Researcher: What is the starting design, and how does it sit on its target?

Modeller: It is a nanobody against a Knr4/Smi1-like domain-containing protein from Gammaproteobacteria.

Target: MSNIENLKHILNPPLDPLETDTDWDPVENQLGIKLPQDYKDFITSYGTGSVDSFLWIFNPFSKNQNINLFKCLETYREVFEYLDKNTSEIAIFSLFPAARGLLPFAATDNGDVLFWLVDGDPENWSIVINDARQDEYEKFDVSLVAFLTDILSNKLKSDVLPVGFPTENPSFRSIC

Starting nanobody: EVQLVESGGGLVQAGGSLRLSCVASGIIFRSPFLAWYRQPPGNERDWVATIAFGRTYYADSVKGRFTVSRDNAKNTLYLQMNSLEPEDTATYYCWDLMRDIWGQGTLVTVSS

Predicted complex (target, then binder):
Amino acid sequence: MSNIENLKHILNPPLDPLETDTDWDPVENQLGIKLPQDYKDFITSYGTGSVDSFLWIFNPFSKNQNINLFKCLETYREVFEYLDKNTSEIAIFSLFPAARGLLPFAATDNGDVLFWLVDGDPENWSIVINDARQDEYEKFDVSLVAFLTDILSNKLKSDVLPVGFPTENPSFRSIC
Amino acid sequence: EVQLVESGGGLVQAGGSLRLSCVASGIIFRSPFLAWYRQPPGNERDWVATIAFGRTYYADSVKGRFTVSRDNAKNTLYLQMNSLEPEDTATYYCWDLMRDIWGQGTLVTVSS
Repeated sequence: MSNIENLKHILNPPLDPLETDTDWDPVENQLGIKLPQDYKDFITSYGTGSVDSFLWIFNPFSKNQNINLFKCLETYREVFEYLDKNTSEIAIFSLFPAARGLLPFAATDNGDVLFWLVDGDPENWSIVINDARQDEYEKFDVSLVAFLTDILSNKLKSDVLPVGFPTENPSFRSIC
Repeated sequence: EVQLVESGGGLVQAGGSLRLSCVASGIIFRSPFLAWYRQPPGNERDWVATIAFGRTYYADSVKGRFTVSRDNAKNTLYLQMNSLEPEDTATYYCWDLMRDIWGQGTLVTVSS
């Protein structure tokens, strides 16, 4: 398991991270579950912004509804309800809070969505990537910070993420 | 600001084909939840097709005739319409479900 300091060597954090907070109790009380510590460390160190102007980690403290963890989850639930109402042929994955449901935590500029598979101890949740172009999923048994560290250093490759991600010199851009 | 612009509408004979495009301009990221709706003259908007999480969904009235797809390199959502019928006559709109924004629409007229 990688820690946040390994990621910082590859992806320089901003000097003044946007939309950070240290009080995670209200977030976790509202979700009804605990979140991985390395996700909290990521938000604390980086805040709201994009990795390589492409990958956005959802932030529960963000005013931007398109990347707020709660607003994104709410929107995804509404879309599932909409699809269920409009077609009986919805082949859907189980969305949190269903048992072993997927909890969205990130998205790409291509519309791919990254989820935690909520199963057991938060420190051991898998990452699942849904390809926005086709009904396909990738699963990685790594934490968020390990995933980012390995993807950005080319130790891990995703078939869903485009060949141009990561760039040769990955950067984080603070923008909300 | 994110904006959606539809194009590709026009007059076509029954049995013909058209391909509509919806180009998204703007920032942040493209929504994984995009849809086509249509509004026949004097009627309500009707759902046509949705692409969500890489899956496509179609209204019964268009299944087998219409295909929705997306090309992320061109930032474009497509609706391929085949075997067009006069009842397909409508203004066609794209909708970004995540941002709740609509395009201005493109008119399709199918003559008999």

Numbering runs sequentially along each chain, not by an antibody scheme. The structures are modelled, so every effect on binding is a prediction, not a measurement.

The nanobody's CDR2 places F53 among target Y76, F80, F93, V113 and F115, while G54 hydrogen-bonds backbone to backbone with target A132 and D135. CDR1 reaches target N66 and D109, and framework Y37 and W47 meet the target helix at Y82.

Researcher: What does G54Y do?

Modeller: This variant is expected to be a weaker binder. Glycine pairs with the target backbone, whereas tyrosine yields no reliable pose, perhaps because its ring prevents that close approach.

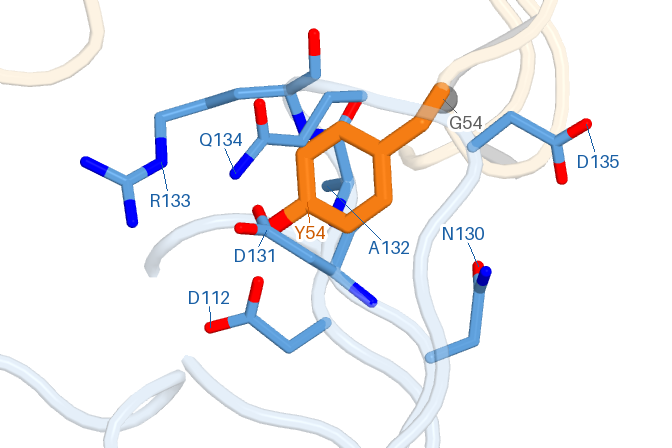
G54Y laid onto the earlier pose near target A132 and D135, with the old side chain gray, the new one orange and target residues blue. Here and below, any dashes link polar atoms that lie close in one sampled model; only those that persist from model to model count as bonds in the text.

Researcher: And R30H+R55K?

Modeller: The pair is predicted to be advantageous and becomes the template, the design that further substitutions build on. R30 contacts target D109; H30 instead rests against target F58, Y76 and A107, hydrogen-bonding to Y76 and the N66 backbone. A compact polar ring plausibly suits that partly aromatic site. K55 still touches target D135, but the salt bridge moves from there to E89. The two change together, so neither can claim the credit.

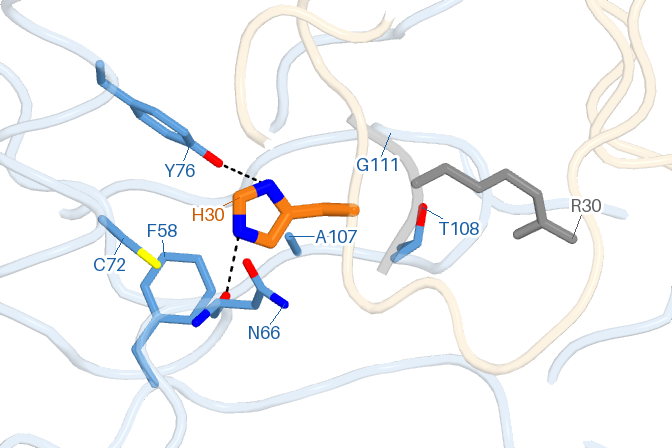
R30H near target F58, N66, Y76 and A107, with the old binder laid onto the new pose.

Researcher: What about I27V in CDR1?

Modeller: It is predicted to be tolerated, with no clear gain, so the template stays. Isoleucine only grazes target I175, and the shorter valine has no lasting contact, so little seems at stake.

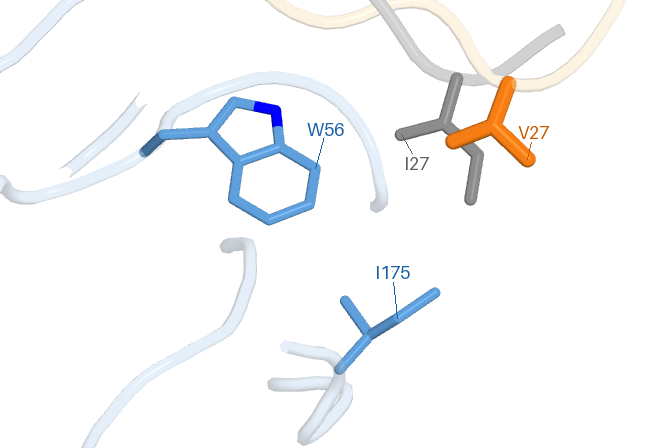
I27V near target W56 and I175.

Researcher: How does K55Y fare?

Modeller: It is far inferior by the score. Lysine lies against target E89 and D135 and forms a salt bridge with E89; with tyrosine, the placement becomes uncertain. This acidic patch probably favors a flexible, positive side chain.

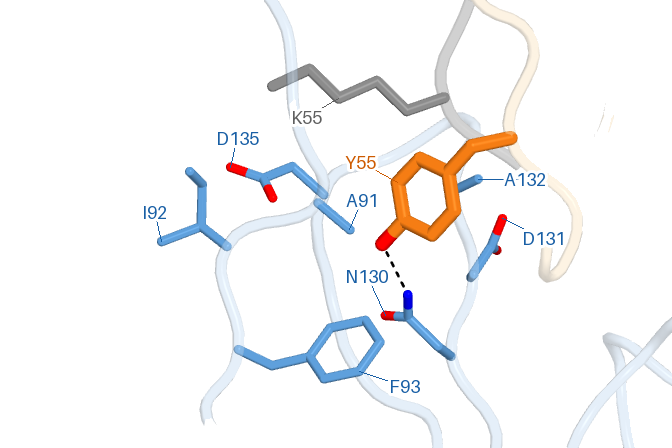
K55Y near target I92, F93 and D135.

Researcher: And F53G?

Modeller: It is expected to be a much weaker binder. The phenylalanine nestles among target Y76, V79, F80, F93, V113 and F115, and its backbone bonds to N130. Glycine gives no dependable pose, presumably because that hydrophobic pocket is left empty.

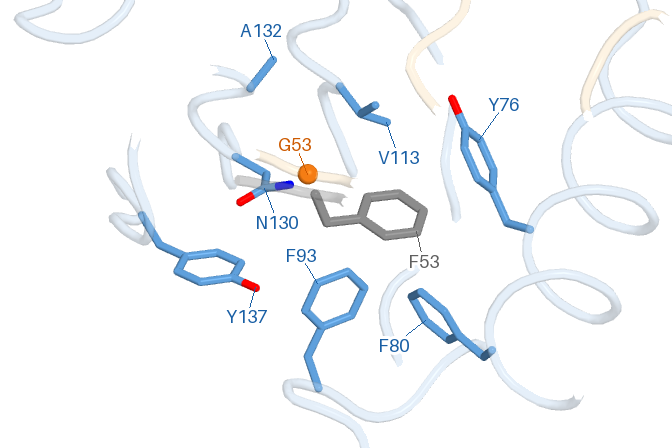
F53G near target Y76, F80, F93 and V113.

Researcher: What happens with L97M in CDR3?

Modeller: The score is about level, and leucine stays. Both side chains touch target V79. Methionine also reaches Y82, while the binder's F33 trades target Y82 for Y76, so the packing seems merely rearranged.

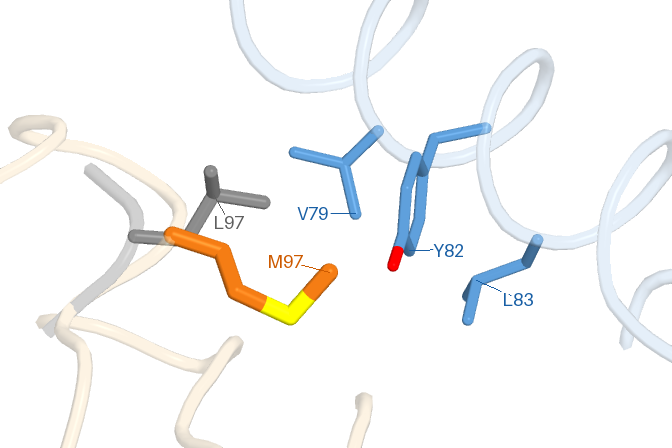
L97M near target V79, Y82 and L83.

Researcher: What about G54F?

Modeller: It is predicted to be severely damaging. The template's glycine bonds to the backbone of target D135, but phenylalanine leaves the complex without a credible pose. As with tyrosine, bulk may be the obstacle.

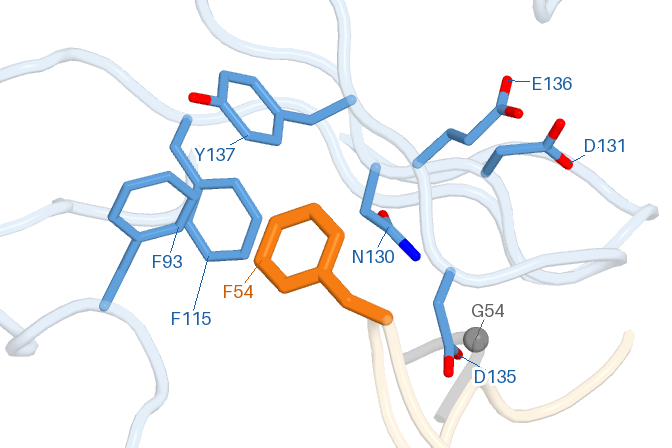
G54F near target N130, D131 and D135.

Researcher: And G54K?

Modeller: This is far inferior by the score. Lysine could in principle pair with the target's nearby aspartates, yet no convincing arrangement replaces glycine's backbone bond. The problem seems to extend beyond aromatic rings.

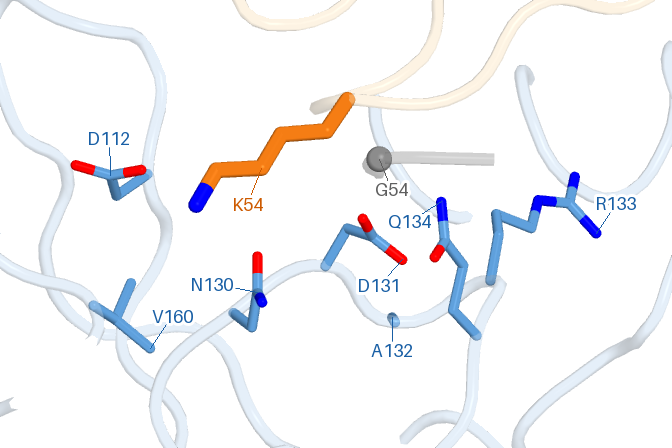
G54K near target D131, A132 and R133.

Researcher: What does H30P do?

Modeller: Proline is expected to make a far weaker binder. Histidine packs and hydrogen-bonds around target F58, N66 and Y76, while proline produces no trustworthy pose. It cannot donate hydrogen bonds and may also distort CDR1.

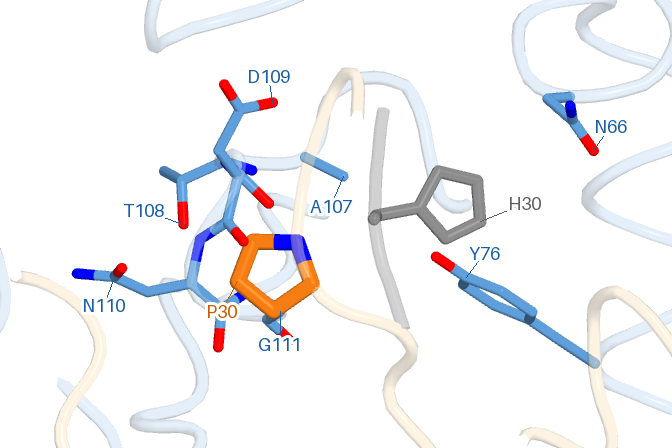
H30P laid onto the earlier pose near target N66, Y76 and A107.

Researcher: How about G54T?

Modeller: It is predicted to be highly damaging. Even this modest side chain leaves the pose unresolved, where glycine bonds to target D135. The position may lack room, or need backbone angles that glycine adopts most easily.

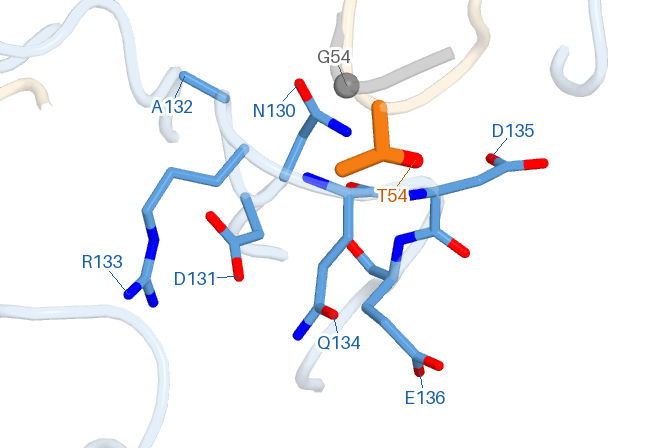
G54T laid onto the earlier pose near target A132 and D135.

Researcher: And M98D in CDR3?

Modeller: It is inferior by the score. Methionine lies against target N66, C72 and T75, whereas aspartate only brushes N66 and T75. A short, charged group probably cannot replace that long nonpolar surface.

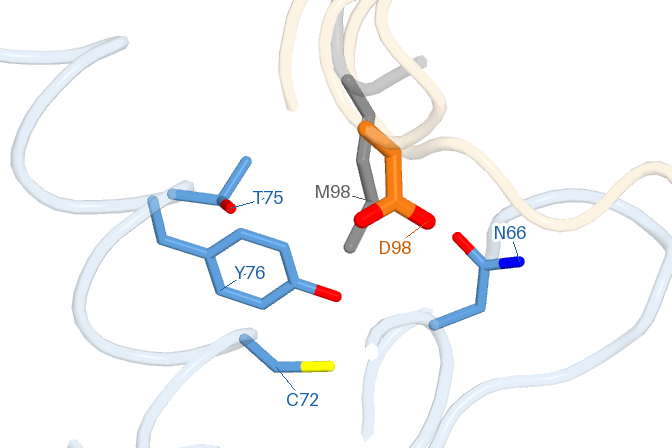
M98D near target N66, C72 and T75.

Researcher: What comes of T56K in CDR2?

Modeller: It is expected to be a stronger binder and becomes the template. Threonine has no consistent target contact, and lysine just skims target R133, itself positive. The neighboring K55 gains contact with target I92, but these changes hardly explain the improvement.

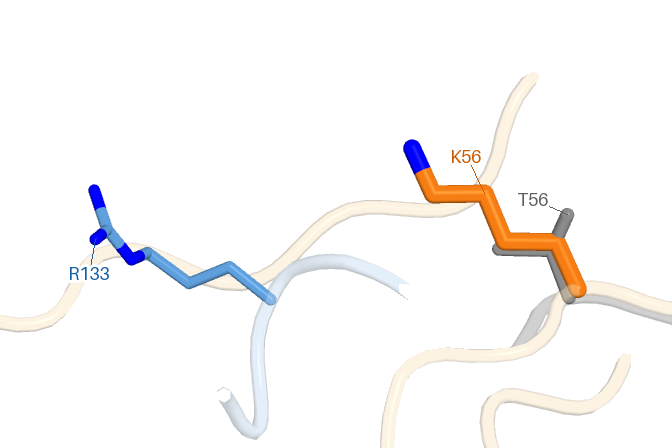
T56K near target R133.

Researcher: And F29T in CDR1?

Modeller: This variant is superior by the score and is carried forward. In the template, F29 only grazes target T108 and D109, and threonine just reaches D109. Elsewhere, the binder's P32 gains target V113 and F33 shifts from Y82 to Y76, while K55 loses I92 and a salt bridge to D135. Removing a little-used hydrophobic ring may help, though the contacts give no clear reason.

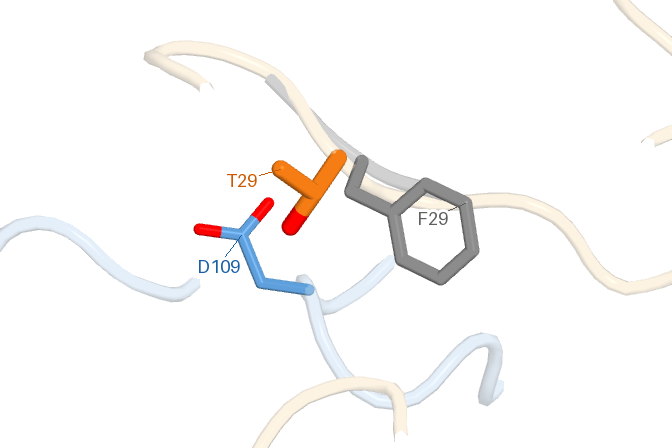
F29T near target D109.

Researcher: What does R99N do?

Modeller: The substitution is predicted to be advantageous and joins the template. Arginine simply rests against target N66, whereas asparagine hydrogen-bonds to it, as two amides readily can. The binder's I28 also gains a backbone bond to N66 and contact with target C176, although P32 loses V113 and I27 loses target W56. Better anchoring around N66 may account for the gain.

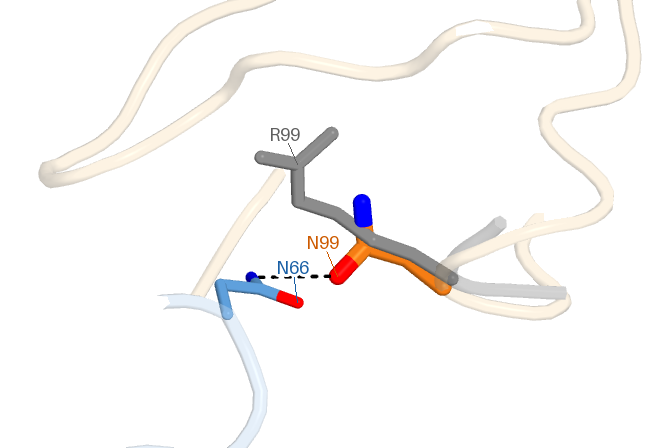
R99N near target N66.

Researcher: How does I51W compare?

Modeller: It is expected to be a much weaker binder. Isoleucine lightly touches target A132 and R133, while tryptophan presses against G111. Despite some new contacts, the binder's F53 loses target F93 and its bond to N130, and Y37 loses its bond to Y82. The large ring seems to unseat the CDR2 anchor.

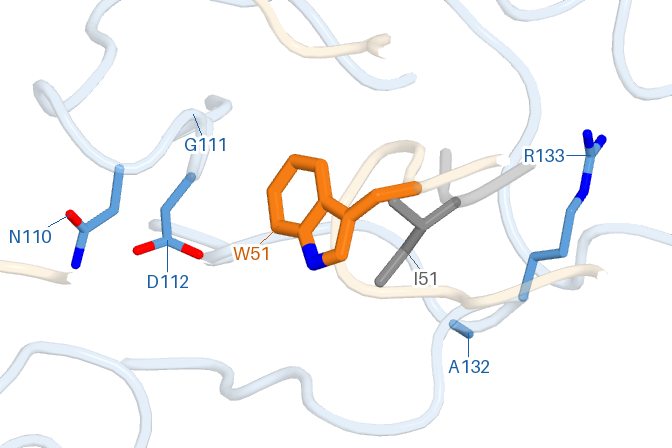
I51W near target G111, A132 and R133.

Researcher: And G54D+Y57H?

Modeller: Together they are far inferior by the score. In the template, G54 bonds to target D135 and Y57 covers target L83, T87 and E89; the variant has no reliable pose. The other position 54 results make aspartate a suspect, but histidine's share cannot be separated.

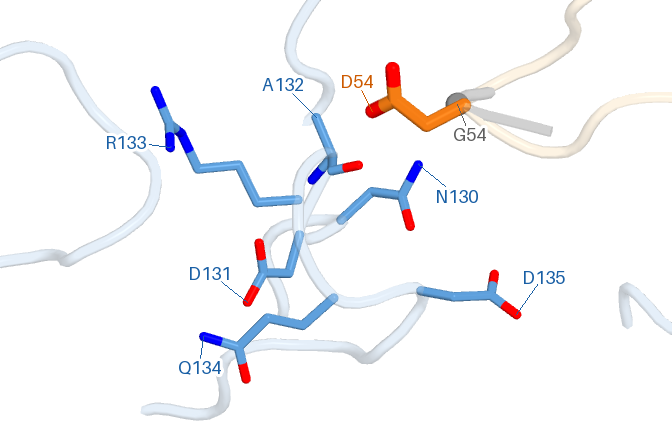
G54D near target D131, A132 and D135.

Researcher: What about H30R?

Modeller: Restoring arginine is predicted to be severely damaging. Histidine contacts target F58, A107 and the N66 backbone, whereas arginine only skims D109 and G111. The pose shifts, and the binder's I28 loses target N66 and I67. In this template, histidine appears to hold CDR1 in place.

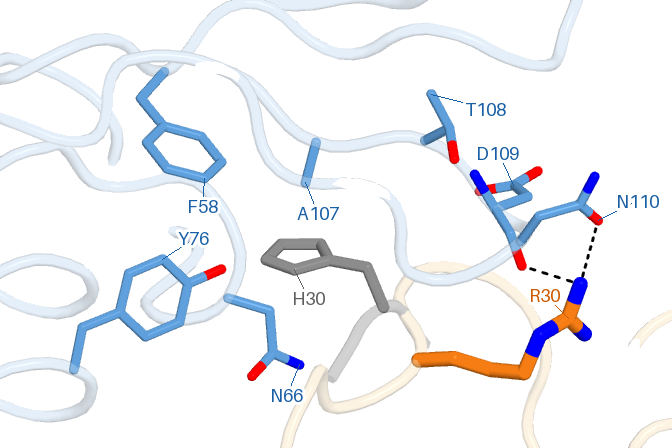
H30R near target F58, N66, A107 and D109.

Researcher: Which design comes out best overall?

Modeller: The one carrying F29T+R30H+R55K+T56K+R99N. It is far superior to the start by the score, and its interface is predicted with confidence.

Final nanobody: EVQLVESGGGLVQAGGSLRLSCVASGIITHSPFLAWYRQPPGNERDWVATIAFGKKYYADSVKGRFTVSRDNAKNTLYLQMNSLEPEDTATYYCWDLMNDIWGQGTLVTVSS

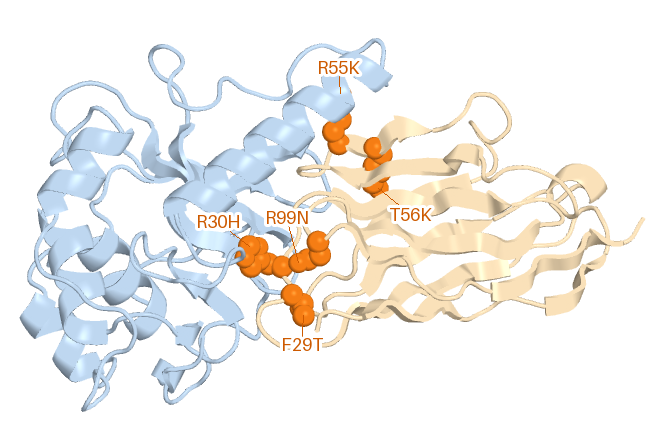
The final complex, with the target pale blue, the binder pale orange and side chains that differ from the start as orange spheres.

Researcher: So what does this target want from a binder?

Modeller: The predictions favor a CDR2 with an aromatic F53 in the target's hydrophobic pocket, glycine at 54 against the D135 backbone, and a positive K55 beside E89 and D135. Around target N66, they favor the binder's compact H30, a hydrogen-bonding N99 and a long, nonpolar M98. The binder's F33, Y57 and L97 cover the target's V79 to L83 stretch, with methionine tolerated at 97. T29 and K56 are preferred for less clear reasons.

The predictions argue against adding a side chain at binder position 54, removing the ring at 53, or placing tryptophan at 51, tyrosine at 55, aspartate at 98, or proline or arginine at 30.